# A helical minibinder against a methylated-DNA–protein-cysteine methyltransferase

The starting design is a 63-residue minibinder that lays its second and third helices against a methylated-DNA–protein-cysteine methyltransferase from Bacillales. All structures and binding effects here are computed estimates, which only experiment could confirm.

Target sequence: MIVAWSKVQELYVAMTEQGVCSIMLPNQSFETLQTWVAKQVPGAVLVEDAQAVEEATRQLEEYFRGERRVFTLPLDMRGTEFQQAVWRTVAQIPAGETRSYSEIANQIGRPRAVRAVGAANGANPIPILIPCHRVIGSSGNLTGYRGGLPMKRELLDLEA

Starting binder: SHMTPEQKRLYKLMTPEDKARFDELEKQKLYYVNESGDSLEKAIEKIEAVLDKQQALFKKAAQ

Folding the sequences together gives this model.
């Protein structure tokens, strides 16, 4: 098993043959990627391969230049059934829009599970492509982001 | 875990015993969210049960 990775600007982007499986944000280390792969793709060899990641690189660069708002990259979502239910719902939020954690909980049919939705959103292994930054507090406050609140605001501003 | 500012304030007001209980419940919740092989429905039931117990600790701290 091979997980191909490349550095895309300040991100680490990792792929299996099924698609993008993980993105590390600028405040995360390569060691964080290694740990995640060891857990989620057991027995995989992590190999730097810019060519295998080339299409993801192109789309991400277009996105950061403001030239792309929709990604067409295949995703390999690795997580619990609860996490994947949340991530699939979050993946449907268009660029330029936001949803509250409560709205996501309602959309998966579990209005009481707002805090658990927050935990799953924060555990999203593929930020930007699964747009967890588009999920905010019901009062409009940003609340949290694995890449830090300044980055969450930058992504929302880019998409505005 | 996404605690609101009020929840963070209430957590700080908990007794050491209640903080330990809350922290153990947090570990259980994160296990069901992040690690468990449960079906979606069963995971939600377990997560909601933990959230109910954590809410009871917040209410106790609020007096």
């Amino acid at each position: 098993m091979i997980v191909a990775w490349s550095k895309v600007q300040e991100l680490y982007v990792a792929m299996t043959e099924q698609g993008v499986c993980s993105i590390m944000l600028p405040n995360q280390s390569f060691e964080t990627l290694q740990t995640w792969v060891a857990k989620q793709v057991p027995g995989a060899v992590l190999v730097e391969d810019a060519q295998a990641v080339e299409e993801a690189t192109r789309q991400l660069e277009e996105y950061f230049r403001g030239e792309r708002r929709v990604f067409t990259l295949p995703l390999d979502m690795r997580g619990t059934e609860f996490q994947q239910a949340v991530w699939r719902t979050v993946a449907q939020i268009p660029a330029g829009e936001t949803r509250s954690y409560s709205e996501i909980a309602n959309q998966i049919g579990r209005p009481r599970a707002v805090r658990a939705v927050g935990a799953a959103n924060g555990a999203n292994p593929i930020p930007i492509l699964i747009p967890c930054h588009r999920v905010i507090g019901s009062s409009g406050n940003l609340t949290g982001y694995r890449g830090g609140l300044p980055m969450k605001r930058e992504l929302l501003d880019l998409e505005a | 875990s996404h605690m609101t500012p009020e929840q963070k304030r209430l957590y700080k007001l908990m007794t050491p015993e209640d903080k330990a209980r809350f922290d153990e419940l947090e570990k259980q919740k994160l296990y069901y969210v992040n690690e468990s092989g449960d079906s979606l429905e069963k995971a939600i039931e377990k997560i909601e049960a933990v959230l109910d117990k954590q809410q009871a600790l917040f209410k106790k701290a609020a007096q």

The binder's Val33, Leu40, Ile44 and Ile47 gather around the target's Phe82. At the edges of this hydrophobic patch, binder Asn34 hydrogen-bonds to target Gln83, while binder Glu35 and Asp52 form salt bridges with target Lys39 and Arg112, respectively. Further along helix 3, binder Leu51 rests on target Arg115.

Every mutation is made in the binder. Each mutant is compared with the parent sequence, meaning the best design up to that point.

## Helix 2 and the adjoining face of helix 3

Phenylalanine in place of Leu30 is predicted to be damaging. This helix 2 leucine only grazes target Ala119, and the mutant cannot be placed on the target with confidence. A rigid ring may be hard to accommodate here, although so faint an original contact explains little.

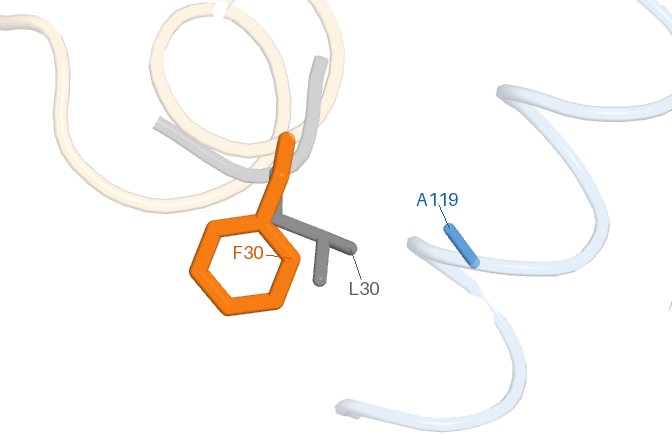
Phenylalanine in place of Leu30 near target Ala119, with the old side chain gray, the new one orange and target residues blue. In every panel, a dashed line is a polar contact in that particular model; the description keeps to bonds found in a majority of the models.

Glutamine in place of Asn34 ranks worse. The asparagine hydrogen-bonds to target Gln83, whereas the mutant has no reliable binding pose. Glutamine offers the same amide one methylene further out, which suggests that reach matters.

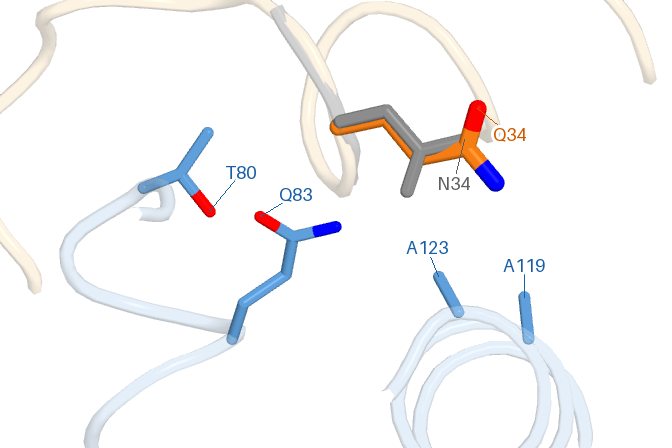
Glutamine in place of Asn34, with target Thr80, Gln83, Ala119 and Ala123.

A mutant with methionine in place of Leu40 and tyrosine in place of Ile44 underperforms in silico. In the parent sequence, Leu40 packs against target Glu81, Phe82 and Ala85, and Ile44 against target Phe82 and Arg110. No dependable pose emerges. Either the flexible methionine or the bulky tyrosine could disturb this face of helix 3.

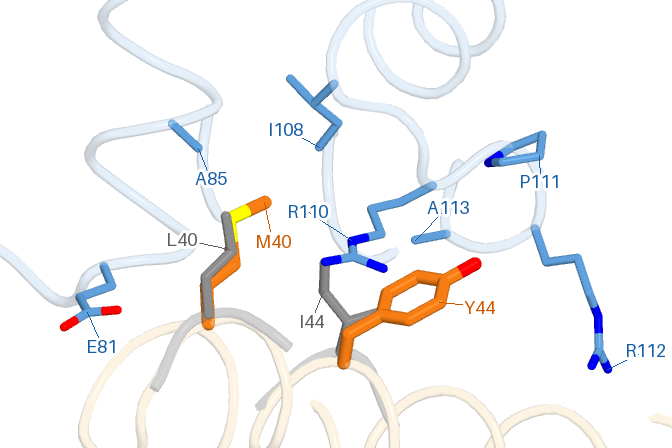
Methionine in place of Leu40 and tyrosine in place of Ile44, with target residues including Glu81, Ala85, Ile108 and Arg110.

Glutamate in place of Asn34 is predicted to diminish binding. The model gives no trustworthy pose in which to look for the hydrogen bond to target Gln83. Since the neutral glutamine also fares worse, the extra length they share is a likelier cause than charge alone.

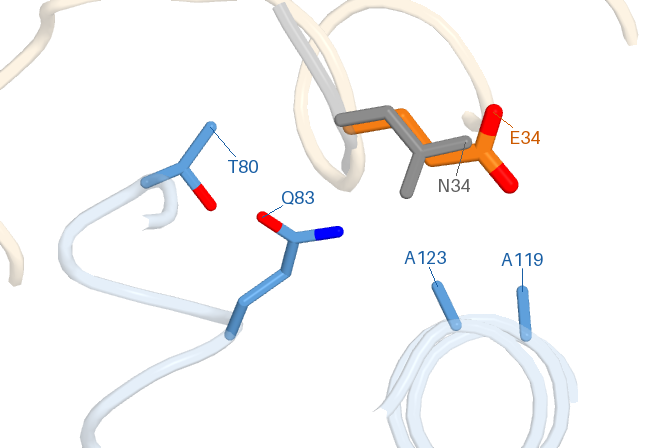
Glutamate in place of Asn34, with target Thr80, Gln83, Ala119 and Ala123.

Phenylalanine in place of His2, together with isoleucine in place of Val33, is predicted to be tolerated, ranking about level with the parent sequence. Position 2, in the N-terminal loop, trades target Gly144 for Tyr101 and Gly118. Ile33 keeps the backbone hydrogen bond to target Thr80 and the packing on Phe82 and Ala120, but touches Ala116 instead of Ala119. Contacts are exchanged without evident gain, and neither mutation is kept.

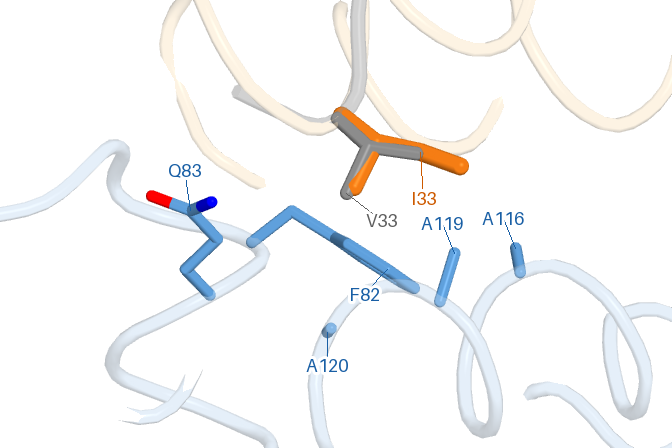
Isoleucine in place of Val33, with target Phe82, Gln83, Ala116, Ala119 and Ala120.

With glutamate in place of Leu40 and valine in place of Ile47, the design ranks far worse. Both original side chains touch target Phe82, and Ile47 also meets Ala116. The mutant's placement is uncertain. A carboxylate at position 40 would bring charge into a hydrophobic patch beside target Glu81, while valine shortens the reach of position 47. Either could be responsible.

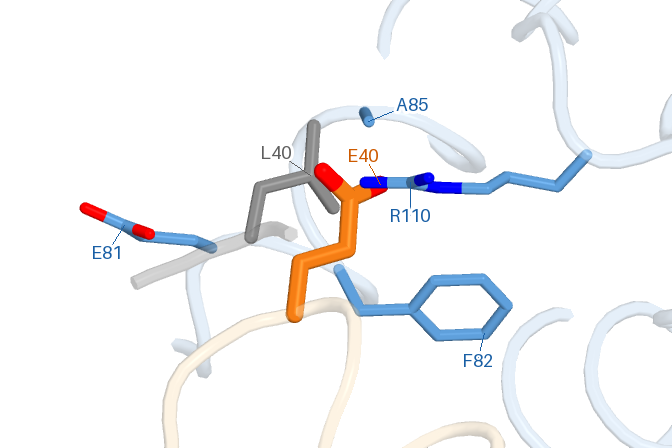
Glutamate in place of Leu40, with target Glu81, Phe82, Ala85 and Arg110.

## Helix 3 and the target's arginines

Aspartate in place of Glu35, combined with alanine in place of Ile44, is predicted to boost binding greatly. Asp35 retains the salt bridge to target Lys39, and Ala44 still touches target Phe82 while giving up Arg110. Elsewhere, binder Leu40 gains packing on target Arg110, binder Ala43 reaches target Phe82, and binder Glu48 hydrogen-bonds to the backbone of target Val114. A smaller residue at position 44 may let the helix settle closer, though the two mutations cannot be credited separately. This mutant becomes the parent sequence.

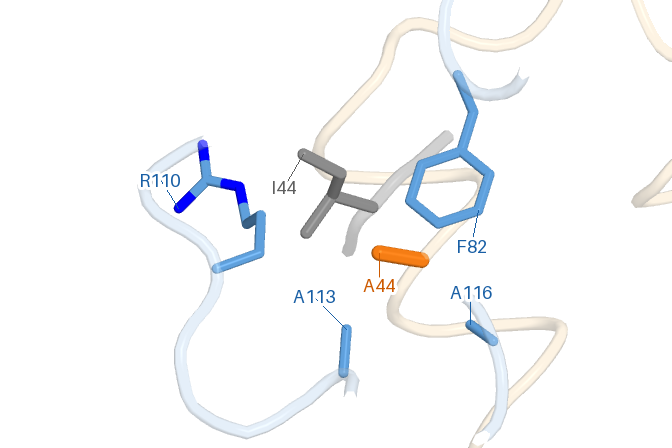
Alanine in place of Ile44, with target Phe82, Arg110, Ala113 and Ala116.

Valine in place of Ile47 and serine in place of Glu48 are together predicted to be severely damaging. In the parent sequence, Glu48 hydrogen-bonds to the backbone of target Val114, Arg115 and Ala116 and forms a salt bridge with Arg115. Serine lacks the charge and length to do the same, and valine may loosen the packing on target Phe82 and Ala116. No convincing pose remains. Val47 has now appeared in two much poorer mutants, but never alone.

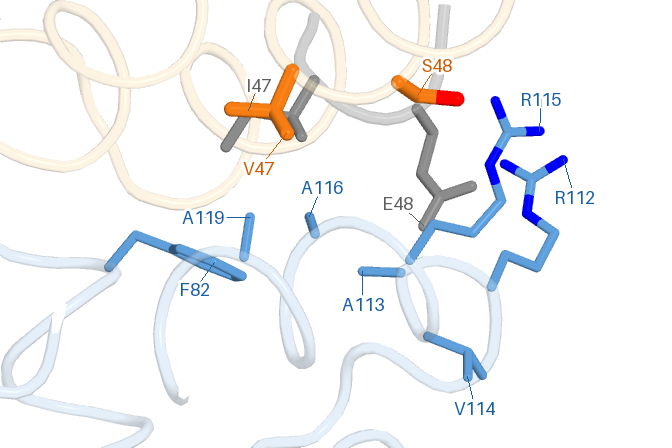
Serine in place of Glu48 and valine in place of Ile47, with target Phe82 and the stretch from Arg112 to Ala116.

Lysine in place of Glu41 outperforms the parent sequence in silico. The glutamate packs on target Arg110 and forms a salt bridge with it, whereas the lysine scarcely touches it, and the binder shifts. Binder His2 now packs on target Tyr101 and Gly118, and binder Glu26 pairs with target Arg115. Meanwhile, binder Val33 loses its contacts with target Gln83, and Leu40 leaves target Arg110. The local change does not explain the gain, which may come from the new pose as a whole. Lys41 is carried forward.

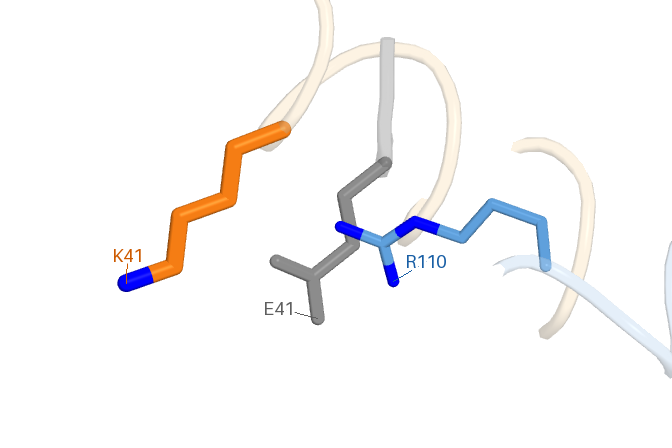
Lysine in place of Glu41, with target Arg110.

Aspartate in place of Thr4, with phenylalanine in place of Leu40, is predicted to be advantageous. Phe40 preserves the backbone hydrogen bond to target Glu81 and the packing on Glu81, Phe82 and Ala85, and extends to Ile108 and Arg110. Binder Ala44 also packs against target Phe82 in this model. Position 4 makes no lasting target contact before or after, so the broad ring is the likelier contributor, although it is not tested alone. Both mutations enter the parent sequence.

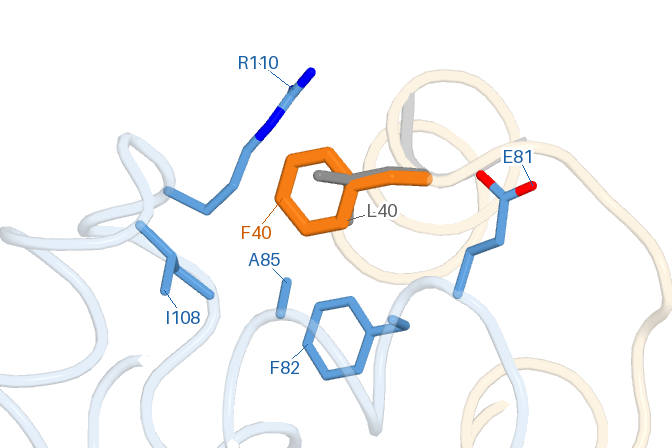
Phenylalanine in place of Leu40, with target Glu81, Phe82, Ala85, Ile108 and Arg110.

## The Phe82 patch and its margins

Tyrosine in place of Val33 and leucine in place of Phe40 yield a mutant that ranks far worse. Val33 fits against target Phe82, Ala116, Ala119 and Ala120, while Phe40 spans the surface from target Glu81 to Arg110. The mutant adopts no credible pose. Leucine served at position 40 in earlier parent sequences, so crowding by tyrosine is a reasonable suspicion, compounded perhaps by loss of the Phe40 ring.

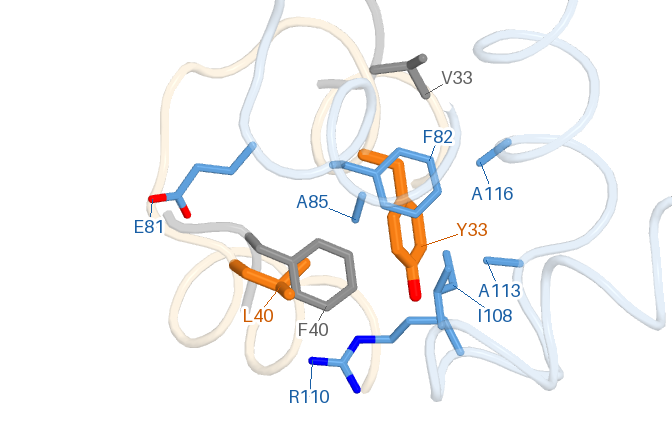
Tyrosine in place of Val33 and leucine in place of Phe40, with target residues including Phe82, Ile108, Arg110 and Ala116.

Isoleucine in place of Val33, this time with leucine in place of Asp38, underperforms in silico. Ile33 again lacks the contact with target Ala119, and binder Ile47 loses its packing on target Ala116. Loop position 38 only brushes target Glu81 with either side chain. Because Ile33 was tolerated in another pairing, the decline could reflect Leu38 or the altered parent sequence.

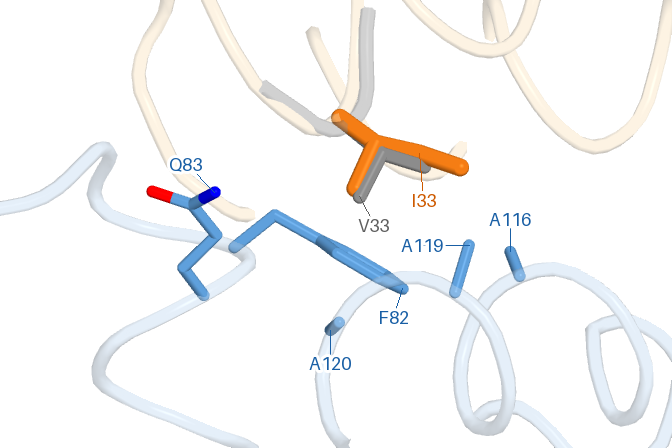
Isoleucine in place of Val33, with target Phe82, Gln83, Ala116, Ala119 and Ala120.

Lysine in place of Glu45 is predicted to be neutral. Both side chains make only glancing contact with target Arg110, which probably explains why reversing the charge matters so little. The parent sequence keeps its glutamate.

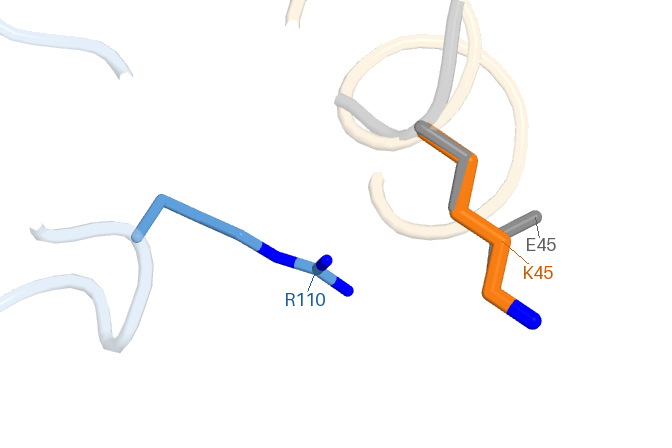
Lysine in place of Glu45, with target Arg110.

Arginine in place of Lys29 is predicted to diminish binding. Either residue holds a positive charge on helix 2 close to target Arg115. The larger guanidinium group may make that proximity more awkward, but the contacts show no clear difference.

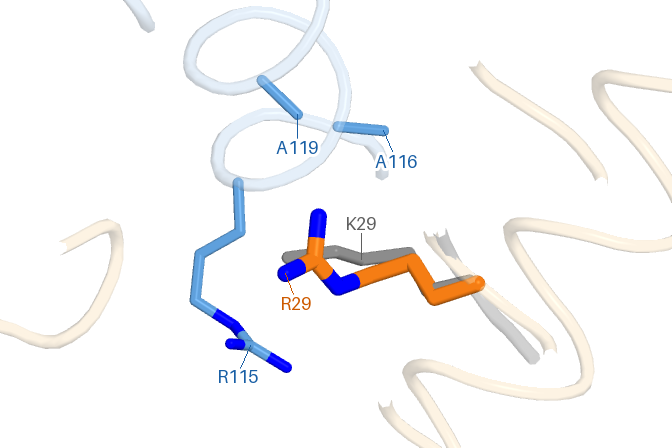
Arginine in place of Lys29, with target Arg115, Ala116 and Ala119.

Glutamate in place of Ser1, along with isoleucine in place of Phe40, is predicted to be strongly damaging. Position 1 loses only a faint touch on target Arg115. Ile40 keeps its contacts with target Glu81 and Ala85 but no longer reaches Phe82, Ile108 or Arg110, and binder Ala44 also parts from target Phe82. The compact, β-branched side chain seems unable to cover the same surface, though Glu1 may contribute to the decline.

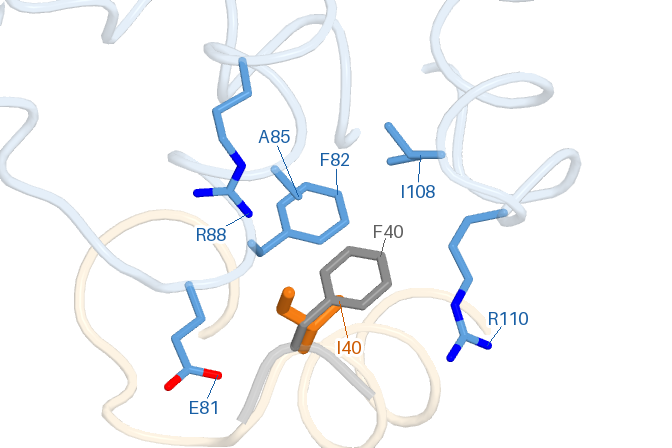
Isoleucine in place of Phe40, with target residues including Glu81, Phe82, Ala85, Ile108 and Arg110.

## The surface from Arg110 to Gly118

A mutant carrying asparagine in place of His2 and methionine in place of Leu51 ranks worse. His2 packs on target Arg115 and Gly118 and hydrogen-bonds to the Gly118 backbone, whereas Asn2 only skims that area. Met51 touches target Ala113 and Arg115 just as leucine does. The visible loss is therefore at position 2, although a cost from the more flexible methionine cannot be excluded.

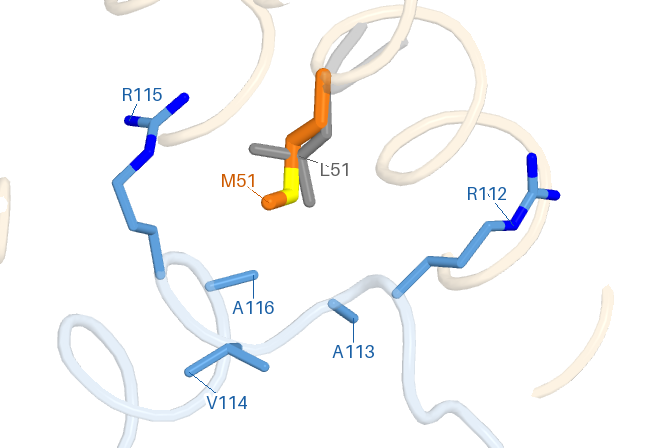
Methionine in place of Leu51, with target Arg112, Ala113, Val114, Arg115 and Ala116.

Aspartate in place of Glu48 underperforms by a wide margin in silico. In the current parent sequence, Glu48 forms salt bridges with target Arg110 and Arg112 and packs on the latter. Asp48 keeps only the bridge to Arg110. Binder Leu51 gains contact with target Arg112, but His2 loses its hold on target Gly118 and Phe40 leaves target Arg110. With the charge unchanged, glutamate's extra methylene appears necessary to engage both arginines.

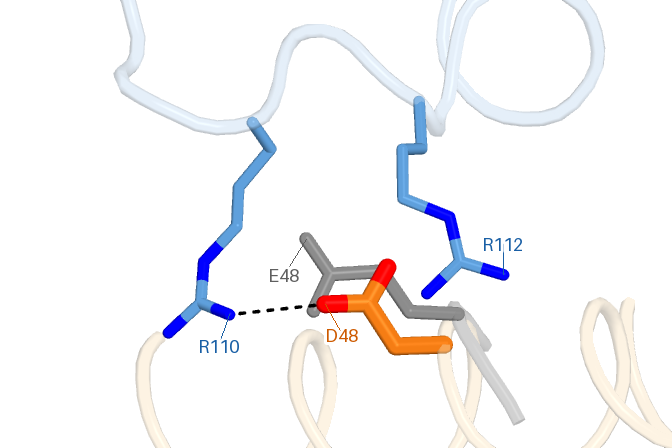
Aspartate in place of Glu48, with target Arg110 and Arg112.

## What the target wants from a binder

The best design combines Asp4, Asp35, Phe40, Lys41 and Ala44. It ranks far better than the starting design, and its interface is predicted with confidence.

Final binder: SHMDPEQKRLYKLMTPEDKARFDELEKQKLYYVNDSGDSFKKAAEKIEAVLDKQQALFKKAAQ

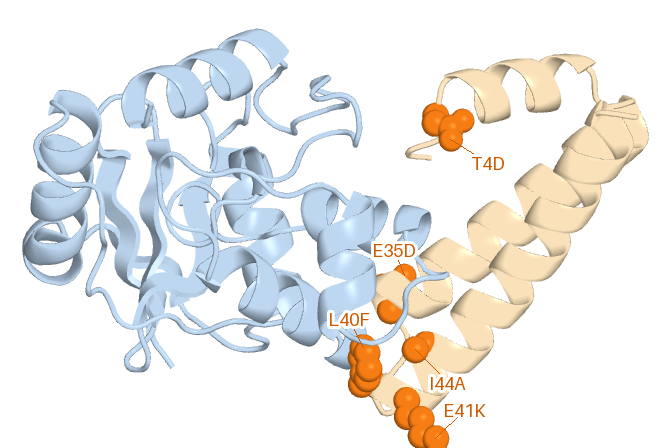
The final complex, with the target pale blue, the binder pale orange and side chains that differ from the start shown as orange spheres.

The predictions favor a closely fitted hydrophobic cluster around target Phe82. In the binder, this means a broad aromatic ring at position 40 that reaches target Ile108 and Arg110, a small alanine at 44, a compact valine at 33 and isoleucine at 47. Most of this evidence comes from paired mutations, so individual contributions remain inferences.

Around that cluster, the models favor polar side chains of the proper length. Single mutations support binder Asn34 against target Gln83 and binder Glu48 between target Arg110 and Arg112. The binder's Asp35, Asp52 and Glu26 pair with the target's Lys39, Arg112 and Arg115, respectively. Binder Leu51 and Gln54 also engage target Arg115, and His2 meets the target Gly118 backbone. Not every possible salt bridge is favored, since lysine ranks above glutamate at position 41, while position 45 accepts either charge.

On these predictions, a binder should avoid phenylalanine at position 30, arginine at 29, a longer side chain at 34 and a shorter one at 48. With less certainty, it should also avoid tyrosine at 33 or 44, valine at 47, asparagine at 2, and an acidic or β-branched residue at 40.